# Fitting an antibody to a histidine kinase surface

How does an antibody cover a surface where charged side chains, exposed backbone and hydrophobic patches lie side by side? Burying hydrophobic groups is usually favorable, but polar groups stripped of water need new partners. This site on a histidine kinase from Verrucomicrobiota poses that problem for an antibody Fv.

Target: MKVSVSQLLAEKKPQIFSIHAQASVMEAVKEMNERRIGSLLIIDDGKLVGIFTERDVLCRVVVLGISAESTTVGEVMSKNIDTFHPDVTIDSAMAHMTETRHRHVPVVEGDEILGLVSIGDITRYLSRNAENEARNLLNYFTGTYHDS

Starting design: VH: DVQLQESGPSLVKPSQTLSLTCSVTGDSITNDNWSWIRKFPGNRLEYMGFVSIDGITIYNPSLKSRISITRDTSKNQYYLDLNSVTTEDTATYYCANFLLEYWGQGTLVTVSA VL: DIVLTQSPATLSVTPGNSVSLSCRASQSVGDLLHWYQQKSHESPRLLIKYANQLESGIPSRFSGSGSGTDFTLSINSVETEDFGMYFCQQPDVRRNTFGGGTKLEIK

Co-folded model of the target and the binder:
């Protein structure tokens, strides 16, 4: 597909759930629970500096017995972030997300965060195209057999 | 019904900052992403940028160094600041939601000495 | 940038006749193309989203078709209220662009 992830991002209201690096782990966990999401982007001075996940809570907070109230997200977040350049095609994005098993990947250009691409977003676009193609074929055959 | 209304000065001098307000009624601005669009003389439309539900901004690259979109959720308003304006910034400015379903009436801003 | 080229720039039509307006993209946009109407002294109004999906409240005489780079807005039996400007738009989140518009005017 020649359509890029930056084109795909405009299909729906982008929701970039984020939190400041100085927020407590407890604040971040409450935000993830309230929004029913498994990760937050960590943005500091408008720049993506990390990602904070349910796995980080398990592995870096709960298992180590450290206080969620007194520990900042910046101290325990993942700094090795998988991202897409906005010109990445949806075919390449899907292949990469499938290979890496990442269901959500930020789209970033330089310091600018453009959105978050999900497997669901790509699937929804592909399903709509398949429906349109089927409708075009149906109209062709209906027009041929039934004169419209 | 969601309604948007632009307000601000109709005349701005070159090198100054153009500042506009969009007042939103009928929904909370925390429930959508909010855009600024402008229409130049000659009917050319330019998408300027938006502020997201989470307060993140994405700007047209051609304006990135000069534009700021902010919001005040307590007033249910969002704002456009365009710095260092020239006569080329003369246009009708619209606020709209992200999907461009709801538009303000537009406000003509003239930049002249 | 994705350049959208609309043609013709001006289209004169007698009410009751049908018209088609063209929008061509400089690169593929898939089905991610929307159509707007702007009448004199009014704000733009969304007509068609995703190339062919009629927005709620828009008369069924409007329809959209196309994908990839070539798109058409069709108005079956133009009414006097339809005169005005028509714009296409591709909504790339960073480089959102509009076409130059087609003016539909009474012949």
């Amino acid at each position: 597909m020649k359509v890029s992830v930056s084109q795909l991002l405009a299909e729906k209201k982008p929701q970039i759930f984020s939190i400041h690096a100085q927020a407590s782990v407890m604040e971040a966990v409450k935000e993830m629970n309230e929004r029913r999401i498994g990760s937050l982007l960590i943005i500091d001075d408008g720049k993506l500096v990390g990602i904070f996940t349910e796995r980080d809570v398990l592995c870096r907070v709960v298992v180590l017995g450290i206080s969620a109230e007194s520990t900042t997200v910046g101290e325990v977040m993942s700094k090795n972030i998988d991202t897409f350049h906005p010109d990445v095609t949806i075919d390449s994005a899907m292949a990469h997300m499938t290979e890496t098993r990442h269901r959500h990947v930020p789209v970033v250009e330089g310091d600018e965060i453009l959105g978050l691409v999900s497997i669901g977003d790509i699937t929804r676009y592909l399903s709509r195209n398949a429906e349109n193609e089927a409708r075009n074929l149906l109209n062709y055959f209906t027009g041929t057999y039934h004169d419209s | 019904d969601v309604q948007l209304q632009e307000s601000g000065p109709s005349l701005v001098k070159p090198s100054q900052t153009l500042s506009l307000t969009c007042s939103v009624t009928g929904d909370s601005i925390t429930n959508d992403n909010w855009s600024w669009i402008r229409k130049f003389p000659g009917n050319r439309l330019e998408y300027m940028g938006f502020v997201s539900i989470d307060g993140i901004t994405i700007y047209n690259p051609s304006l990135k160094s000069r534009i700021s979109i902010t919001r005040d959720t307590s007033k249910n308003q969002y704002y456009l600041d365009l710095n260092s304006v020239t006569t080329e910034d003369t246009a009708t400015y619209y606020c709209a939601n992200f999907l461009l379903e709801y538009w303000g009436q537009g406000t003509l801003v003239t930049v002249s000495a | 940038d994705i350049v959208l080229t609309q043609s013709p720039a001006t289209l004169s039509v007698t009410p009751g006749n049908s018209v088609s307006l063209s929008c061509r993209a400089s690169q593929s946009v898939g089905d991610l193309l929307h159509w707007y109407q702007q009448k004199s002294h009014e704000s733009p109004r969304l007509l068609i989203k995703y190339a062919n999906q009629l927005e709620s409240g828009i008369p069924s005489r409007f329809s959209g078709s196309g994908s990839g780079t070539d798109f058409t807005l069709s108005i079956n039996s133009v009414e006097t209220e339809d005169f005005g400007m028509y714009f296409c738009q591709q909504p790339d989140v960073r480089r959102n662009t509009f076409g130059g518009g087609t003016k539909l005017e009474i012949k």

None of these antibodies has been made or tested; their structures and binding effects are computed. A script chooses each round's mutations and applies them to the working design, the best so far. Numbering is sequential along each chain rather than by antibody convention, and residues without a heavy-chain or light-chain label are the target's.

## The loop around Pro14 and the neighboring helices

Q: Round 1 makes heavy-chain N33D and D54N and light-chain D31N. The original residues, respectively, hydrogen-bond to Pro14's backbone, hydrogen-bond to the Ile16 and Phe17 backbone, and form a salt bridge with Arg128. Are these mutations deleterious to binding?

A: Yes, they are predicted to be deleterious and are dropped. Heavy-chain Asp33 loses the Pro14 bond, heavy-chain Asn54 keeps the Ile16 bond, and light-chain Asn31 rests against Asn132 instead of Arg128. The losses plausibly outweigh new backbone bonds elsewhere.

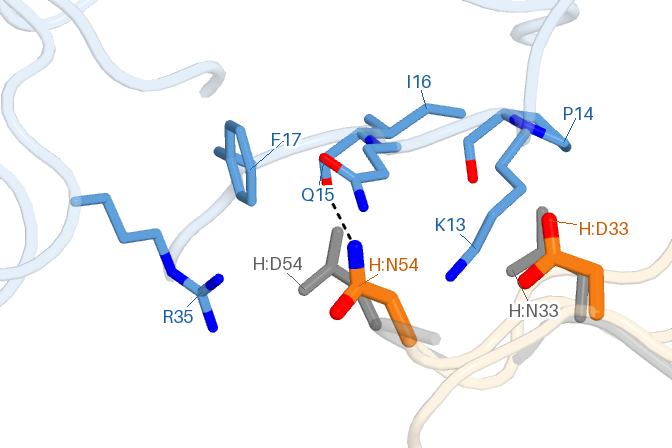
Heavy-chain D54N and N33D near Pro14, Ile16 and Phe17, with old side chains gray, new ones orange and target residues blue. The close-ups each come from a single predicted structure, whose polar contacts are dashed; some don't hold up in repeat predictions, and the text doesn't count them.

Q: Round 2 makes heavy-chain I53T and light-chain S28N and Y50H. The isoleucine grazes Gln15, the serine's backbone bonds to Gln7, and the tyrosine lies against Glu11 and Arg128, bonding to Glu11's backbone. Does this leave binding intact?

A: Yes, and predicted binding improves, so all three are kept. Light-chain His50 hydrogen-bonds to Glu11 and retains both packing partners, while light-chain Leu32 gains contact with Glu11. The other new residues make little contact. A better fit around Glu11 may contribute, but no mutation is isolated.

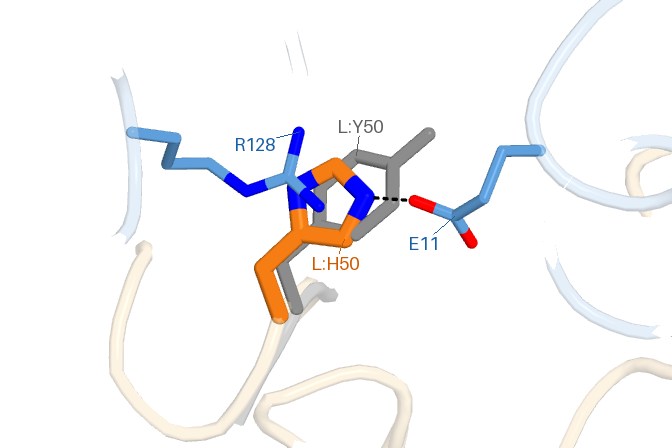
Light-chain Y50H beside Glu11 and Arg128.

Q: Round 3 makes heavy-chain D54H and I58Y and light-chain D31Q. The old residues, in order, skim Ile16, Phe17 and Arg35, rest on Leu114, and pair with Arg128. Keep or toss?

A: Toss; predicted binding worsens greatly, and no reliable complex emerges. Bulkier rings or the lost negative charge could be responsible.

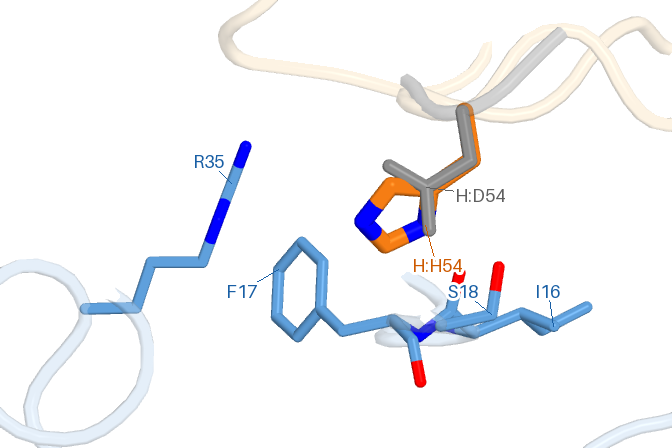
Heavy-chain D54H, overlaid on the earlier pose, near Ile16, Phe17 and Arg35.

Q: Round 4 makes heavy-chain N33S and light-chain H50Y. The asparagine bonds to Pro14's backbone; the histidine bonds to Glu11 and touches Arg128. What is the consequence for binding?

A: Predicted binding is about unaltered, and the working design stays. Heavy-chain Ser33 preserves the Pro14 bond and light-chain Tyr50 bonds to Glu11's backbone, suggesting that together they are adequate substitutes.

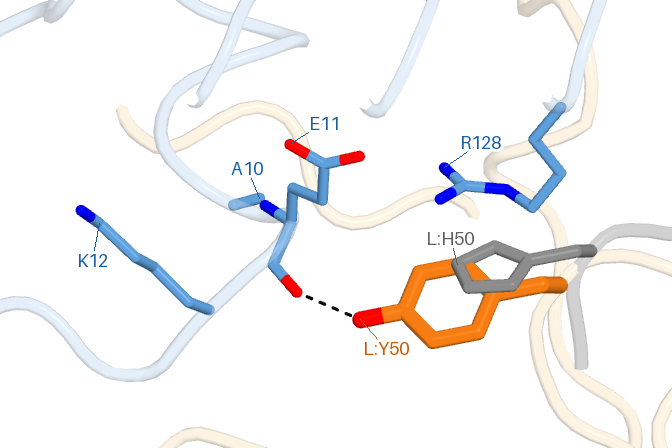
Light-chain H50Y near Glu11 and Arg128.

Q: Round 5 makes heavy-chain N33H and F98K and light-chain H34D. The asparagine bonds to Pro14, the phenylalanine covers Ala10, Lys12 and Pro14, and the old histidine brushes Glu11. Would this variant outcompete the working design?

A: No, it is predicted to lose badly, with no dependable placement. Lysine near Lys12 and aspartate near Glu11 may both meet like-charge repulsion.

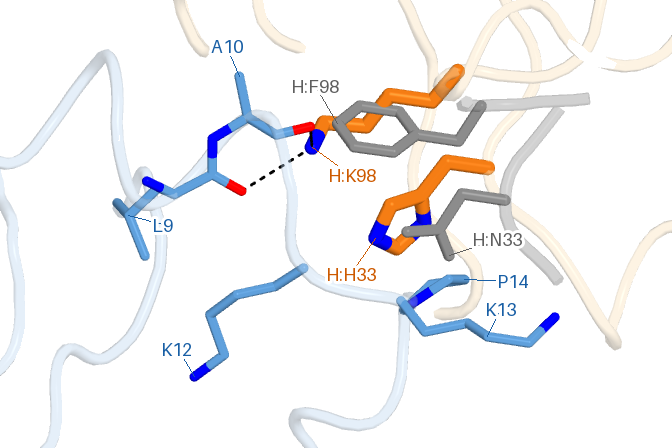
Heavy-chain F98K and N33H near Ala10, Lys12 and Pro14.

## The Glu109 strand and the Tyr125 helix

Q: Round 6 makes heavy-chain L99I and light-chain R94E. The leucine lightly touches Ala10, Glu11 and Lys13; the arginine forms a salt bridge with Glu109 and leans on Leu114. Is the pair deleterious?

A: Yes, it is predicted to be strongly deleterious and is discarded. The model finds no convincing pose. A likely cause is turning attraction to Glu109 into repulsion.

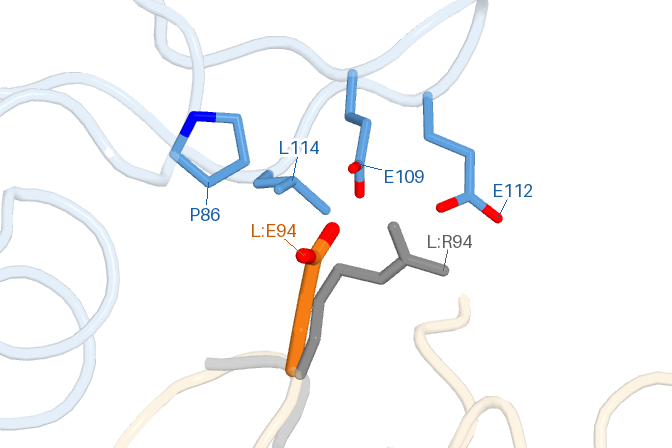
Light-chain R94E, overlaid on the earlier pose, near Glu109 and Leu114.

Q: Round 7 makes heavy-chain T53I and light-chain D92T and R94Y. The old threonine has no lasting contact, the aspartate bonds to Ser6 and touches Gln7, and the arginine meets Glu109 and Leu114. Does binding remain intact?

A: No, predicted binding is severely impaired, and nothing is kept. Removing the partners of both Ser6 and Glu109 may be costly, though without a trustworthy structure the cause is uncertain.

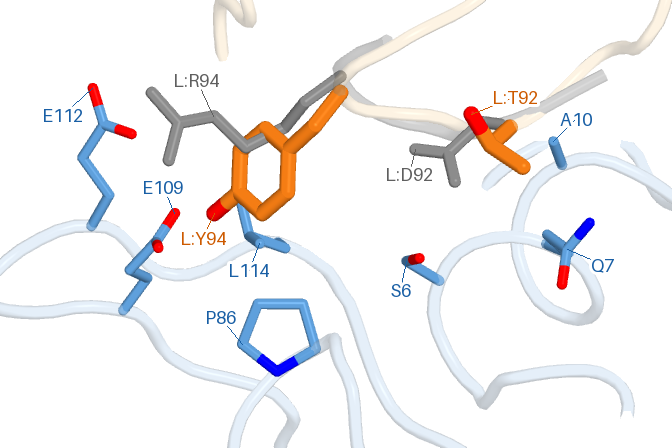
Light-chain R94Y and D92T, overlaid on the earlier pose, near Ser6, Gln7 and Glu109.

Q: Round 8 makes heavy-chain D54N and light-chain H50Y. The aspartate grazes Ile16, Phe17 and Arg35; the histidine engages Glu11 and Arg128. Keep or toss, binding-wise?

A: Toss; modelled binding worsens. Heavy-chain Asn54 bonds to Ile16's backbone and light-chain Tyr50 to Glu11's, while light-chain Leu32 loses contact with Glu11. These small shifts do not clearly explain the decline.

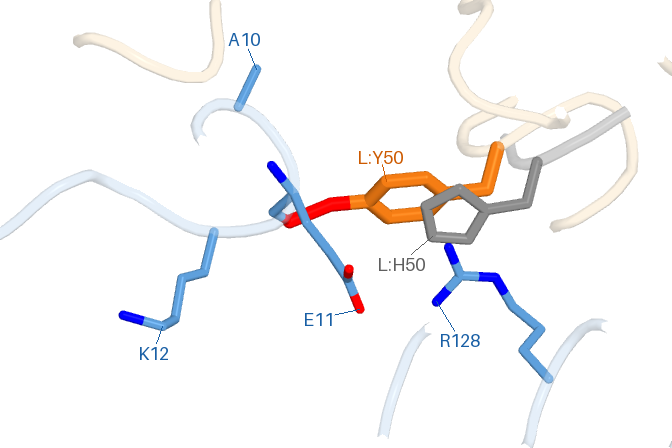
Light-chain H50Y beside Glu11, Lys12 and Arg128.

Q: Round 9 makes heavy-chain D32E and D54G and light-chain L32E. The first aspartate touches Lys13, the second skims the Ile16 region, and the leucine nestles among Val3, Gln7, Glu11 and Tyr125. How would you summarise the effect?

A: Greatly reduced predicted binding, with no settled pose, so the working design stands. Glutamate plausibly suits the leucine's site poorly, since it is partly hydrophobic and already holds Glu11.

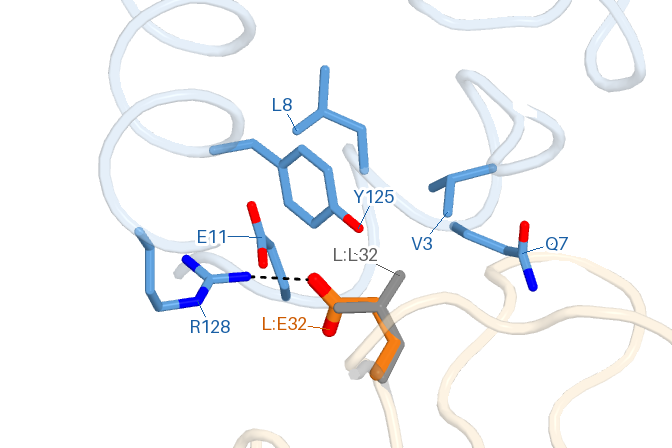
Light-chain L32E among Val3, Gln7, Glu11 and Tyr125.

Q: Round 10 makes heavy-chain D54L and light-chain N28V and R94F. The aspartate brushes the Ile16 region, the asparagine grazes Met1, Lys2 and Gln7, and the arginine pairs with Glu109. Would this variant outcompete the working design?

A: No, it is expected to lose by a wide margin and cannot be placed reliably. Three polar side chains become hydrophobic, perhaps leaving groups such as Glu109 without partners.

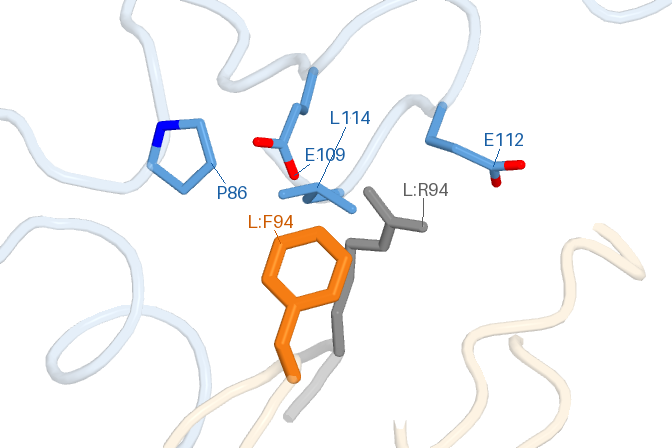
Light-chain R94F near Pro86, Glu109 and Leu114.

Q: Round 11 makes heavy-chain D32E and light-chain G30L. The aspartate lies against Lys13, and the glycine just reaches Val3 and Tyr125. Are these mutations deleterious?

A: Yes, severely so in the prediction, and both are dropped. No credible complex results. Leucine may not fit where glycine does, but heavy-chain D32E, shared with round 9, is also suspect.

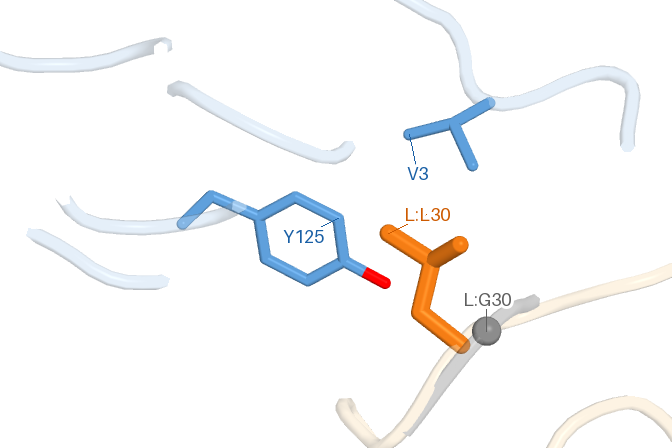
Light-chain G30L beside Val3 and Tyr125.

## The Leu114 patch and the stretch from Val3 to Ser18

Q: Round 12 makes heavy-chain D54N, T57R and I58V. The aspartate skims Ile16, Phe17 and Arg35, the threonine has no stable contact, and the isoleucine rests on Leu114. Does this leave binding intact?

A: Yes, and computed binding improves; this becomes the working design. Heavy-chain Asn54 bonds to both Ile16's backbone and Ser18, heavy-chain Val58 retains Leu114, and heavy-chain Arg57 grazes Asp45. Heavy-chain Ile56 gains contact with Ile113. Since heavy-chain D54N also appears in two losing variants, any benefit probably depends on the accompanying mutations.

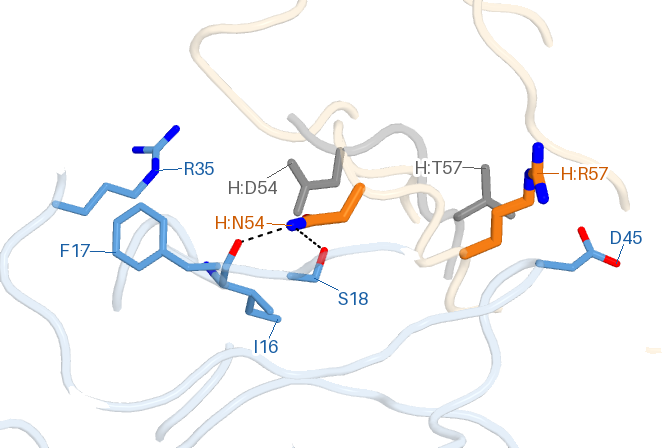
Heavy-chain D54N and T57R near Ile16, Ser18 and Asp45.

Q: Round 13 makes heavy-chain F98Y and light-chain R94Y. The phenylalanine covers Ala10, Lys12 and Lys13; the arginine touches Pro86 and Leu114 and forms salt bridges with Asp87 and Glu109. Keep or toss?

A: Keep both; predicted binding improves. Heavy-chain Tyr98 retains the packing, adds Pro14 and bonds to Leu9's backbone. Light-chain Tyr94 lies against Pro86 and Leu114 and bonds to Glu109. Each seems to combine a packing ring with a useful hydroxyl. Round 7's loss therefore probably reflects its other mutations or its different background.

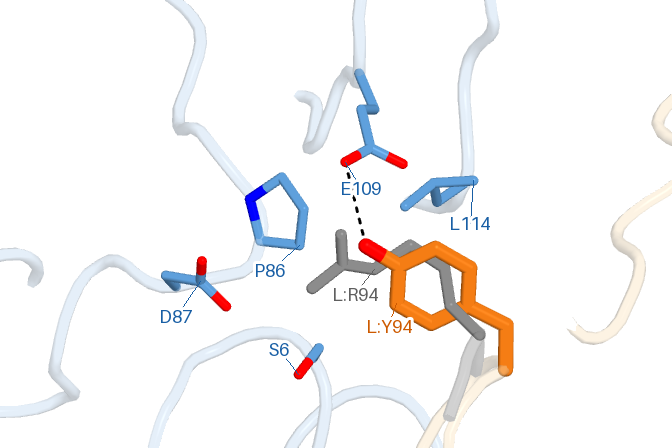
Light-chain R94Y among Pro86, Asp87, Glu109 and Leu114.

Q: Round 14 makes heavy-chain G55L and Y98F and light-chain Y94S. The glycine brushes Gly46, and the tyrosines bond to Leu9 and Glu109, respectively. What is the consequence for binding?

A: Reduced predicted binding, so nothing carries forward. Heavy-chain Phe98 lacks the Leu9 bond, light-chain Ser94 scarcely reaches the target, and heavy-chain Leu55 only grazes Ile43. Heavy-chain Asn54 also loses its Ser18 bond. These losses plausibly add up.

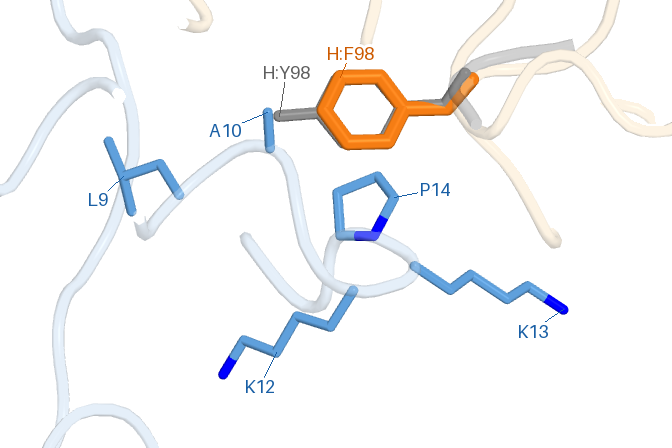
Heavy-chain Y98F near Leu9, Ala10 and Pro14.

Q: Round 15 makes heavy-chain V58N and Y98F and light-chain Y94F. The valine touches Leu114, while the tyrosines engage Leu9 and Glu109. Would this variant outcompete the working design?

A: No, it is predicted to lose heavily. All three positions keep their packing partners, but both tyrosine hydrogen bonds vanish, as do bonds from heavy-chain Asn54 to Ser18 and light-chain Arg95 to Ser6. This suggests that the hydroxyls matter, although a polar asparagine against Leu114 may also hurt.

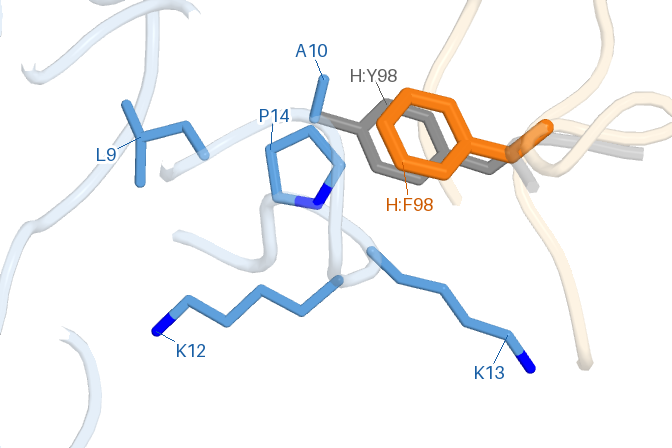
Heavy-chain Y98F beside Leu9, Lys12 and Lys13.

Q: Round 16 makes heavy-chain Y98L and light-chain D31S and L32K. The tyrosine spans Leu9 to Pro14, the aspartate engages Arg128 and Asn132, and the old leucine contacts Val3, Gln7, Glu11 and Tyr125. Is this deleterious?

A: Yes, the predicted loss is large, and the variant is dropped. Its pose is unresolved, but removing a ring and a salt bridge while adding charge to a partly hydrophobic site could explain the result.

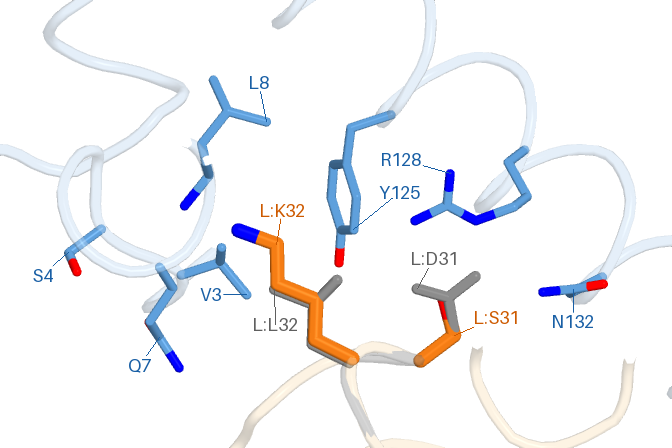
Light-chain L32K and D31S, overlaid on the earlier pose, near Val3, Tyr125 and Arg128.

## The whole interface

The best design comes from round 13 and is predicted to bind far better than the start, with a confidently modelled interface. It carries heavy-chain I53T, D54N, T57R, I58V and F98Y, and light-chain S28N, Y50H and R94Y.

Final design: VH: DVQLQESGPSLVKPSQTLSLTCSVTGDSITNDNWSWIRKFPGNRLEYMGFVSTNGIRVYNPSLKSRISITRDTSKNQYYLDLNSVTTEDTATYYCANYLLEYWGQGTLVTVSA VL: DIVLTQSPATLSVTPGNSVSLSCRASQNVGDLLHWYQQKSHESPRLLIKHANQLESGIPSRFSGSGSGTDFTLSINSVETEDFGMYFCQQPDVYRNTFGGGTKLEIK

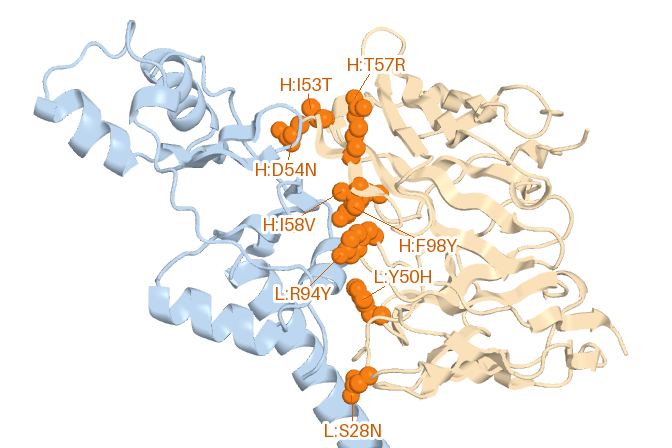
The final complex, with the target pale blue, the binder pale orange and side chains that differ from the start as orange spheres.

The predictions favor side chains that both pack and hydrogen-bond, though every round changes several at once. Tyrosines serve at heavy-chain 98, against Leu9 to Pro14, and light-chain 94, against Pro86, Glu109 and Leu114. Asparagine at heavy-chain 54 is favored alongside arginine at heavy-chain 57 and valine at heavy-chain 58, and heavy-chain 33 accepts a small, neutral polar residue.

The favored designs also keep light-chain Asp31 facing Arg128, light-chain Asp92 facing Ser6, light-chain Leu32 between Val3 and Tyr125, and a hydrogen-bonding ring at light-chain 50 beside Glu11. The predictions disfavor combinations that put charge at light-chain 32 or heavy-chain 98, an acid opposite Glu109, or bulk at light-chain 30, and those that strip the two tyrosines of their hydroxyls.